Designing a minibinder against a Tessaracoccus VOC family protein

The target was a VOC family protein from Tessaracoccus.

Target sequence: MRLTTTLWFATEAEQAAARYVEVFGGAAPQIHRGPDGSALVVEFTVLGCHFTAMNGARVAPSEAISFQVPCDTQEQIDTFSDALIGEAGEQQACGWLRDQFGISWQILPAELPTLMADPDWGPHVMKELLTMRRIELRRLLAAGHVE

Starting binder sequence: GLSMREKYYIGNPMLVNLARLFDKREKLGGEEDEELDKAIKSLKKDIKKFMKDVAKESGSDEYKDDVDEFVAQ

This is the structural model for those sequences.
Amino acid sequence: MRLTTTLWFATEAEQAAARYVEVFGGAAPQIHRGPDGSALVVEFTVLGCHFTAMNGARVAPSEAISFQVPCDTQEQIDTFSDALIGEAGEQQACGWLRDQFGISWQILPAELPTLMADPDWGPHVMKELLTMRRIELRRLLAAGHVE
Amino acid sequence: GLSMREKYYIGNPMLVNLARLFDKREKLGGEEDEELDKAIKSLKKDIKKFMKDVAKESGSDEYKDDVDEFVAQ
Repeated sequence: MRLTTTLWFATEAEQAAARYVEVFGGAAPQIHRGPDGSALVVEFTVLGCHFTAMNGARVAPSEAISFQVPCDTQEQIDTFSDALIGEAGEQQACGWLRDQFGISWQILPAELPTLMADPDWGPHVMKELLTMRRIELRRLLAAGHVE
Repeated sequence: GLSMREKYYIGNPMLVNLARLFDKREKLGGEEDEELDKAIKSLKKDIKKFMKDVAKESGSDEYKDDVDEFVAQ
């Protein structure tokens, strides 16, 4: 048994699914089209998670839901963030971003929970994180006294 | 007392969430947003209570000044 997440867009379901697969990898989205050729339902899998994208939304996505992507390197952080933001998205605090389709993500170092849990250096790591929009791994490692 | 796990799962998320709300306020450029103002005020109150509990439990307020400075924004 598995959970499938439905993303509901105004018109961008096909474009969003294609972009997420391009960014994170995976098989091409499976598109179910209507008689006029429009995409009715788009199925895709990224990062081991199953999604359905649909059009017709008259509400914007809520930032109360976000997807966290743990990264190993600054290059991954920068690449994923830039690709998701595109031209219409927006970098936010502490690694959060609103992507070009309105979906919320946090692009963060995989090491962050461990760094913040350190009894001696965790508060310093937190202080650095609170000043950041896009996360800079080098600064967090330095604050955590990790080489 | 509060473990590092409790600090990580309770205290740190509150500060991060406040940073996210501050970012939203900055983007408004001074425009009023009653719901955002209420959310900020409520979260500041929760953080202040949590930090009092941490200081009381640990007998130390070393972290408090940095948190108070951030919360005051």

Every structure and every effect on binding described here was predicted by computation rather than measured.

1. In models of the complex, the D23P/Y63D candidate bound far less favorably than the starting design, which remained the current lead. Binder Asp23, in helix 1, had formed a salt bridge with target Arg133, while binder Tyr63, in helix 3, had rested against target Pro123. The candidate could not be placed reliably on the target. Proline may have distorted the helix, and aspartate is a poor substitute for an aromatic ring, but the two effects could not be separated.

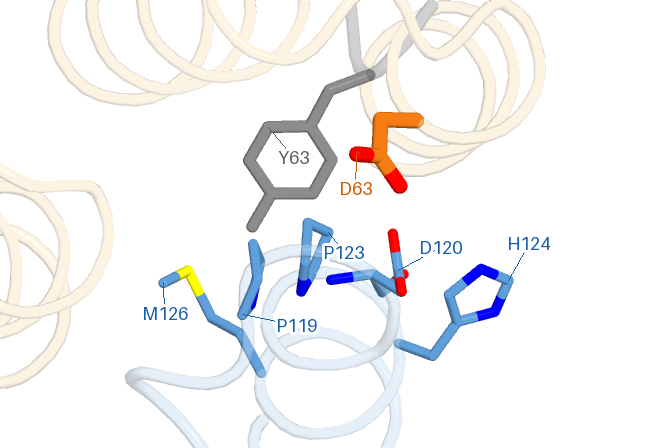
Binder edit Y63D near target Pro123 and Met126, with the old side chain in gray, the new one in orange and target residues in blue. These views use one predicted model apiece and draw its polar contacts as dashes; the text follows the consensus of the predictions, so the two can differ.

2. Predicted binding by the N12S/R20I candidate trailed that of the current lead. In binder helix 1, Asn12 had touched target Met116 and Met126, and binder Arg20 had lain against target Trp96 while hydrogen bonding to the Glu63 backbone. No dependable binding geometry emerged. Serine has less reach than asparagine, and the isoleucine side chain cannot donate a hydrogen bond, so either edit could have been costly.

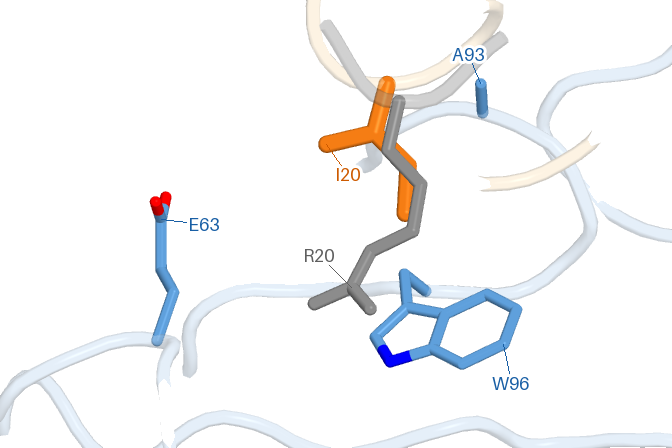
Binder edit R20I with target Glu63, Ala93 and Trp96.

3. The helix 1 edits R20F/K24R weakened modelled binding to the target. Binder Arg20 and Lys24 had both engaged target Glu63, the lysine through a salt bridge. Arginine preserved the charge at position 24, whereas phenylalanine removed it at position 20. That loss beside an acidic residue is a plausible cause, although the candidate's placement was too uncertain to confirm it.

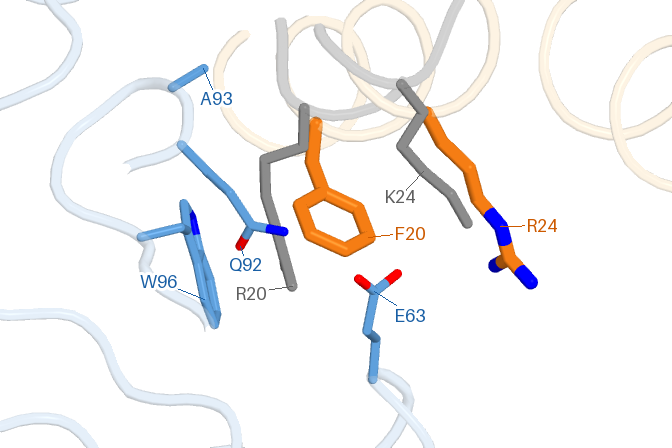
Binder edits R20F/K24R with target Glu63, Gln92, Ala93 and Trp96.

4. With K24R/F70Q introduced, the binder's predicted affinity fell sharply. Binder Phe70, in helix 3, had made a hydrophobic contact with target Leu130, and the new complex was poorly defined. Polar glutamine seems an unsuitable partner for leucine, though the milder edit facing target Glu63 may also have contributed.

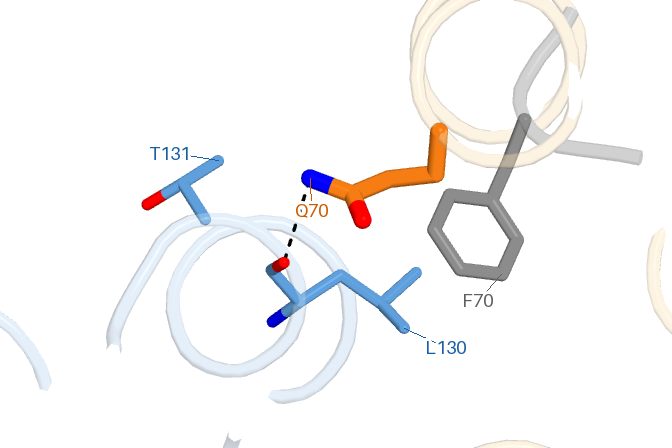
Binder edit F70Q with target Leu130 and Thr131.

5. K27A/F70W was predicted to impair binding. Binder Lys27, in helix 1, had paired with target Glu90 while lying near the like charge of target Arg133, so alanine gave up an attraction along with a possible repulsion. Tryptophan kept binder position 70 aromatic but may have been too bulky beside target Leu130. There was no trustworthy arrangement in which to check either idea.

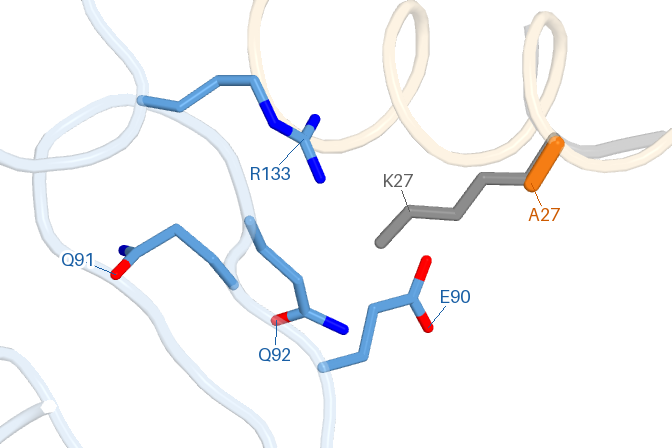
Binder edit K27A with target Glu90, Gln91, Gln92 and Arg133.

6. The sequence containing V16L/D66F bound the target more tightly in the predictions and became the current lead. In helix 1, binder Leu16 kept valine's contacts with target Cys94, Trp96 and Met126 and also reached Leu129. In helix 3, binder Phe66 gave up aspartate's salt bridge to target Lys127 but still lay against that residue and added Leu130. Broader hydrophobic contact probably outweighed the lost charge pair, though neither edit was tested alone.

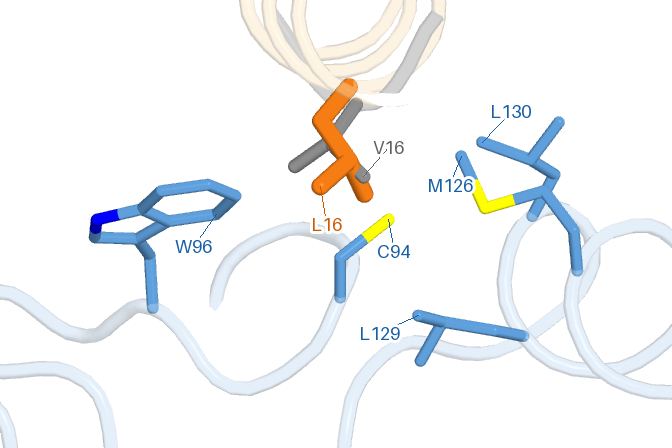
Binder edit V16L with target Cys94, Trp96, Met126, Leu129 and Leu130.

7. In the modelled complex, the N17P/E62D candidate bound less favorably than the current lead. Binder position 17 had no persistent target contact before or after, and shortening binder Glu62 in helix 3 removed only a glancing touch with target His124. These contacts explain little. Proline lacks the backbone amide hydrogen that helices rely on, so it may have disturbed helix 1.

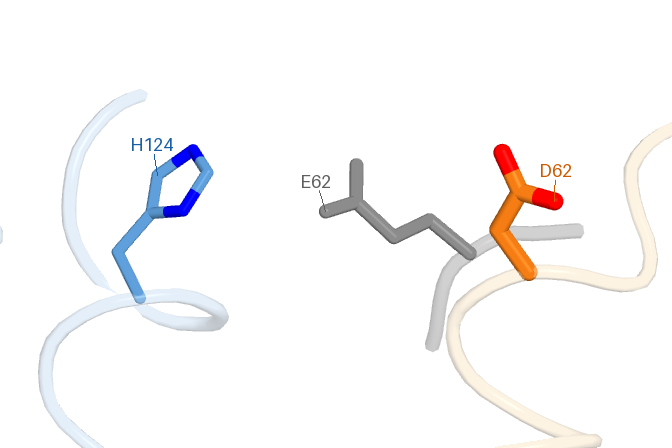
Binder edit E62D with target His124.

8. Computed binding by the N12L/E62H candidate fell far behind that of the current lead. Binder Asn12 had sat against target Met126, while binder Glu62 had only brushed target His124. The candidate found no well-defined position, and those modest contacts do not account for so large a loss. Leucine resembles asparagine in size, so one possibility is that the polar amide mattered.

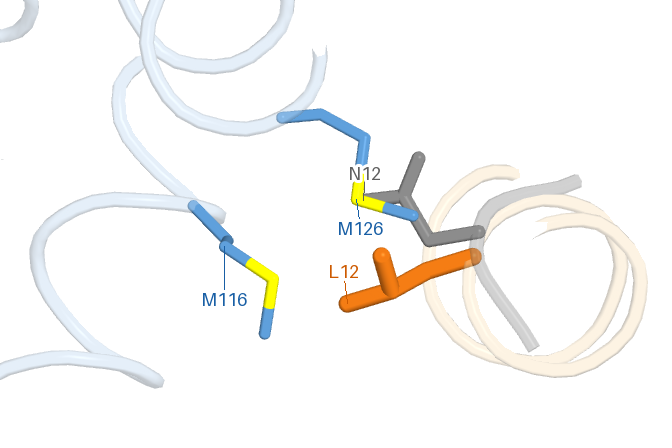
Binder edit N12L, overlaid on the earlier design's pose, with target Met116 and Met126.

9. The paired tyrosine edits L16Y/D23Y greatly strengthened predicted binding, and this candidate became the current lead, retaining Phe66. Binder Tyr16 lost leucine's contact with target Met126 but kept Cys94, Trp96 and Leu129, and added hydrogen bonds to Trp96, Gln106 and the Cys94 backbone. Binder Tyr23 traded the salt bridge with target Arg133 for hydrogen bonds to Glu90 and the Gln91 backbone, while lying against Glu90, Gln92, Ala93 and Arg133. The binder also shifted, bringing its Arg5 against target Ala117 and Pro119 and moving its Tyr8 from target Pro113 and Met116 toward Asp118. Tyrosine probably suited both sites because each offers a surface for the ring and polar partners for the hydroxyl, but the gain belongs to the pair.

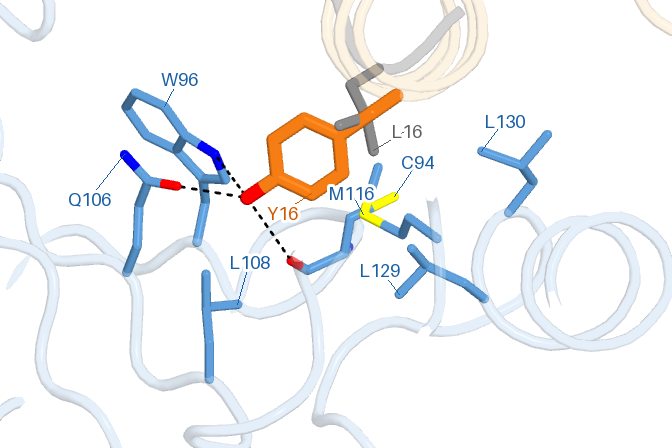
Binder edit L16Y with target residues including Cys94, Trp96, Gln106 and Leu129.

10. With L15M/K24R introduced, modelled affinity for the target fell. In helix 1, binder Leu15 had spanned target Met126 and Leu130, whereas methionine kept only Leu130. Binder Arg24 scarcely met target Glu63, with which lysine had formed a salt bridge. Both edits were chemically conservative, yet each lost an interaction, suggesting that side-chain shape mattered here.

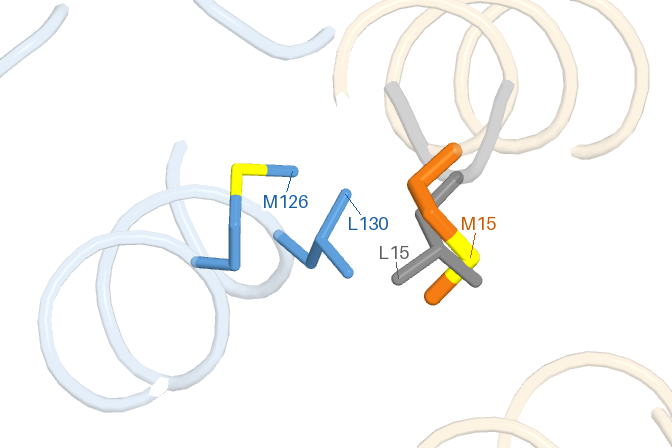
Binder edit L15M with target Met126 and Leu130.

11. Y16V/Y23D, which restored two starting residues, was predicted to impair binding severely. Binder Val16 touched target Cys94 and Met126 but made none of tyrosine's hydrogen bonds. Binder Asp23 recovered its salt bridge with target Arg133 while losing the bonds to Glu90 and Gln91. Binder Arg5 and Tyr8 also lost contacts along target residues 117 to 119. The restored charge pair apparently could not replace what the tyrosines had supplied together.

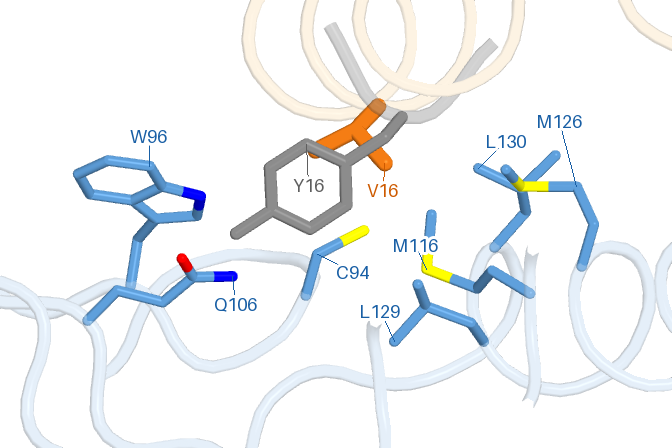
Binder edit Y16V with target residues including Cys94, Trp96, Gln106 and Met126.

12. The sequence containing N12S/Y63F was computed to bind far more loosely than the current lead. Binder Asn12 had hydrogen bonded to the backbone of target Met116 in that lead, whereas serine only grazed Met116 and Met126. Binder Phe63 kept target Pro123 but lost tyrosine's contact with Met126, and binder Arg5 and Tyr8 again lost contacts. Trimming the two side chains may have loosened this whole end of the interface.

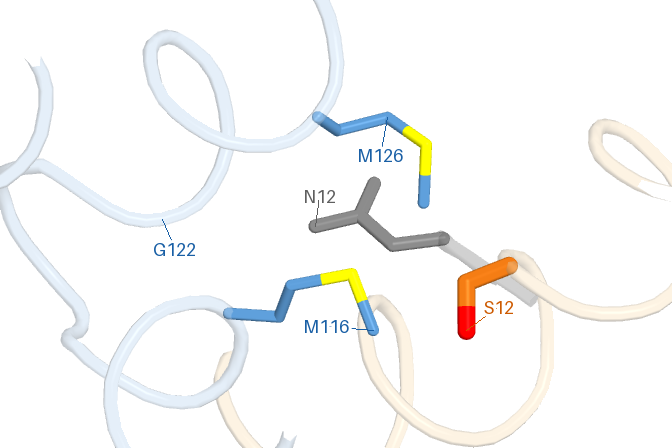
Binder edit N12S with target Met116, Gly122 and Met126.

13. When modelled with the target, the Y16S/Y23E candidate bound far less favorably than the current lead. No reliable complex was obtained. Binder Ser16 retained a hydroxyl but was probably too short to reach target Trp96 and Gln106. Binder Glu23 put a negative charge where tyrosine had bonded to target Glu90, which may have caused repulsion. Both edits also removed a ring's broad packing surface.

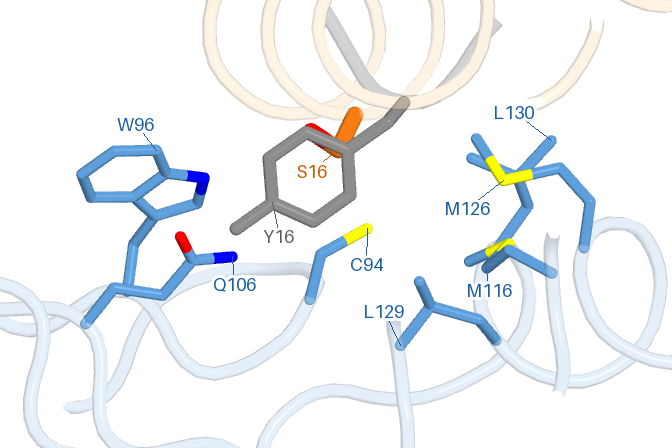
Binder edit Y16S with target residues including Cys94, Trp96, Gln106 and Leu129.

14. Predicted binding by the R20M/Y23D candidate lagged far behind that of the current lead. In that lead, binder Arg20 formed a salt bridge with target Glu63 and leaned on Trp96. Methionine offered a flexible chain without the charge, and aspartate lacked the ring that binder Tyr23 had laid along the target strand from Glu90 to Ala93. The candidate's orientation was unresolved, perhaps because two neighboring anchors were removed together.

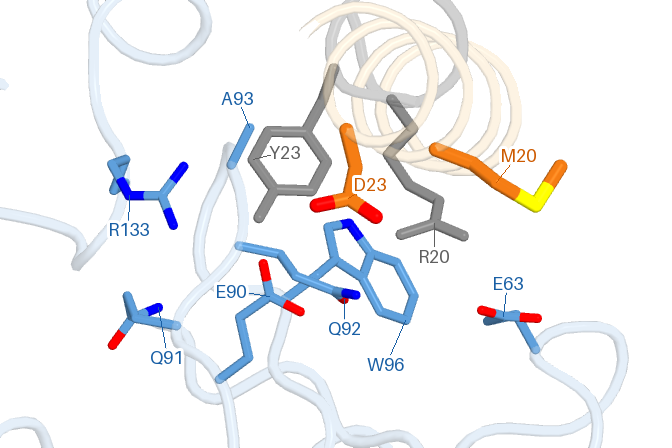
Binder edits R20M/Y23D with target residues including Glu63, Glu90, Trp96 and Arg133.

15. The helix 1 edits Y8W/R20V greatly weakened computed binding. Binder Tyr8 had fitted against target Ala117, Asp118, Pro119 and Pro123, where the larger tryptophan may have been crowded. Valine at binder position 20 could not form the salt bridge to target Glu63. With no convincing placement for the candidate, both explanations remained tentative.

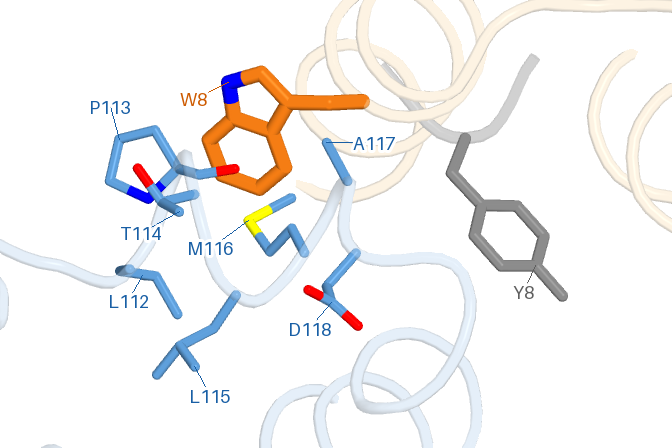
Binder edit Y8W, overlaid on the earlier design's pose, with target Leu112 through Asp118.

16. With N12L/Y16I introduced, predicted affinity dropped steeply. Binder Leu12 touched target Met116 and Met126 but lost asparagine's hydrogen bond to the target backbone. Binder Ile16 contacted only target Trp96, with none of tyrosine's hydrogen bonds, and binder Met4 and Tyr8 lost contacts as well. Hydrophobic contact alone seemed a poor replacement for the polar interactions at these sites.

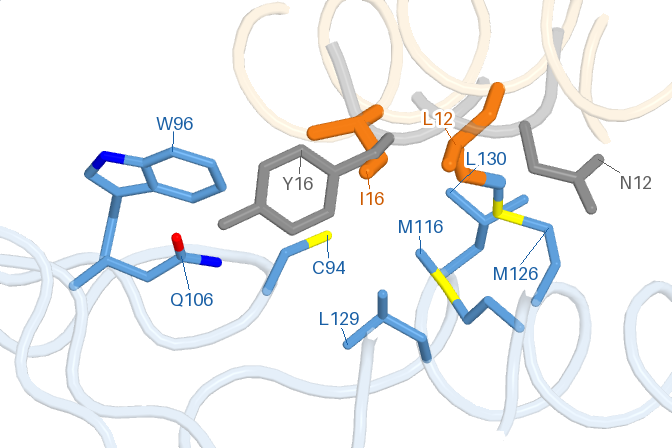
Binder edits N12L/Y16I with target residues including Cys94, Trp96, Gln106, Met116 and Met126.

17. R20L/Y63F was predicted to impair binding greatly. Leucine removed the binder charge facing target Glu63, and phenylalanine removed the hydroxyl from the ring that met target Pro123 and Met126. Like every other candidate with a hydrophobic residue at binder position 20, this one could not be positioned with confidence. That pattern suggests a need for arginine, although a second edit was always present.

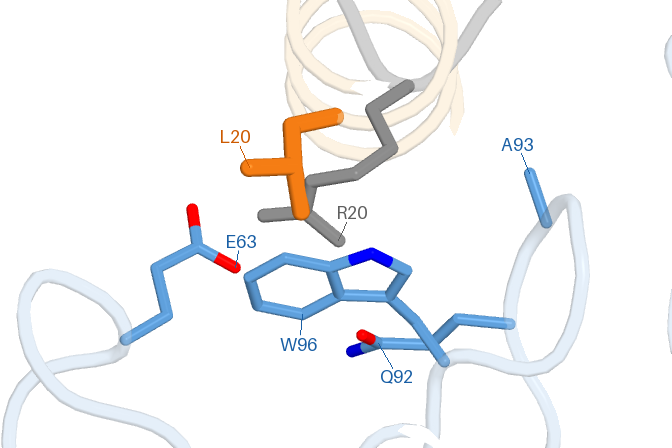
Binder edit R20L, overlaid on the earlier design's pose, with target Glu63, Gln92, Ala93 and Trp96.

The best design overall was candidate 9, which differed from the start by V16Y/D23Y/D66F. It was predicted to bind far better than the starting design, with a confidently modelled interface.

Final binder sequence: GLSMREKYYIGNPMLYNLARLFYKREKLGGEEDEELDKAIKSLKKDIKKFMKDVAKESGSDEYKDFVDEFVAQ

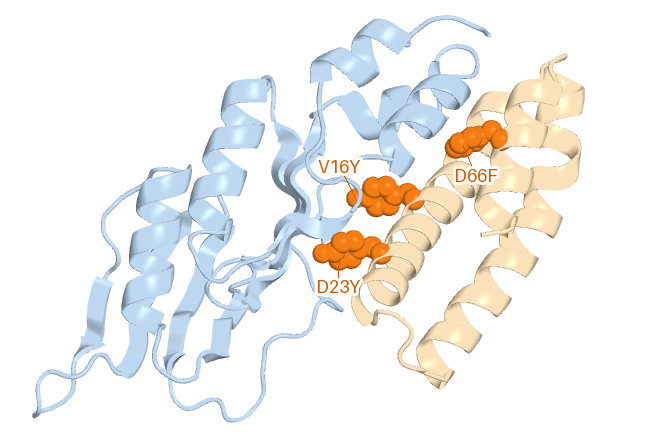
The whole final complex, with the target in pale blue, the binder in pale orange and the side chains that differ from the start as orange spheres.

Against this target, the predictions favor a first helix that combines packing with hydrogen bonding. Its clearest feature is a pair of binder tyrosines, with Tyr16 facing target Cys94, Trp96 and Gln106, and binder Tyr23 lying against target Glu90 to Ala93 and Arg133. Around them, the favored binder has Asn12 for the backbone of target Met116, Leu15 for target Met126 and Leu130, and Tyr8 for the target loop around Pro119. Its charges complement the target's, with binder Arg20 and Lys24 meeting target Glu63, binder Lys27 meeting target Glu90, and binder Glu26 and Glu62 meeting target Arg133 and Lys127, respectively. On helix 3, the predictions favor aromatic Tyr63, Phe66 and Phe70 over target Pro123, Met126, Lys127 and Leu130.

Because edits always came in pairs, these single-position preferences are inferences. With that limit, the predictions argue against proline within helix 1, uncharged replacements for binder Arg20, and smaller residues in place of Tyr16 and Tyr23. They also favor keeping the exact side chains at binder positions 12, 15, 24, 63 and 70, where even similar residues appeared only in candidates with weaker predicted binding.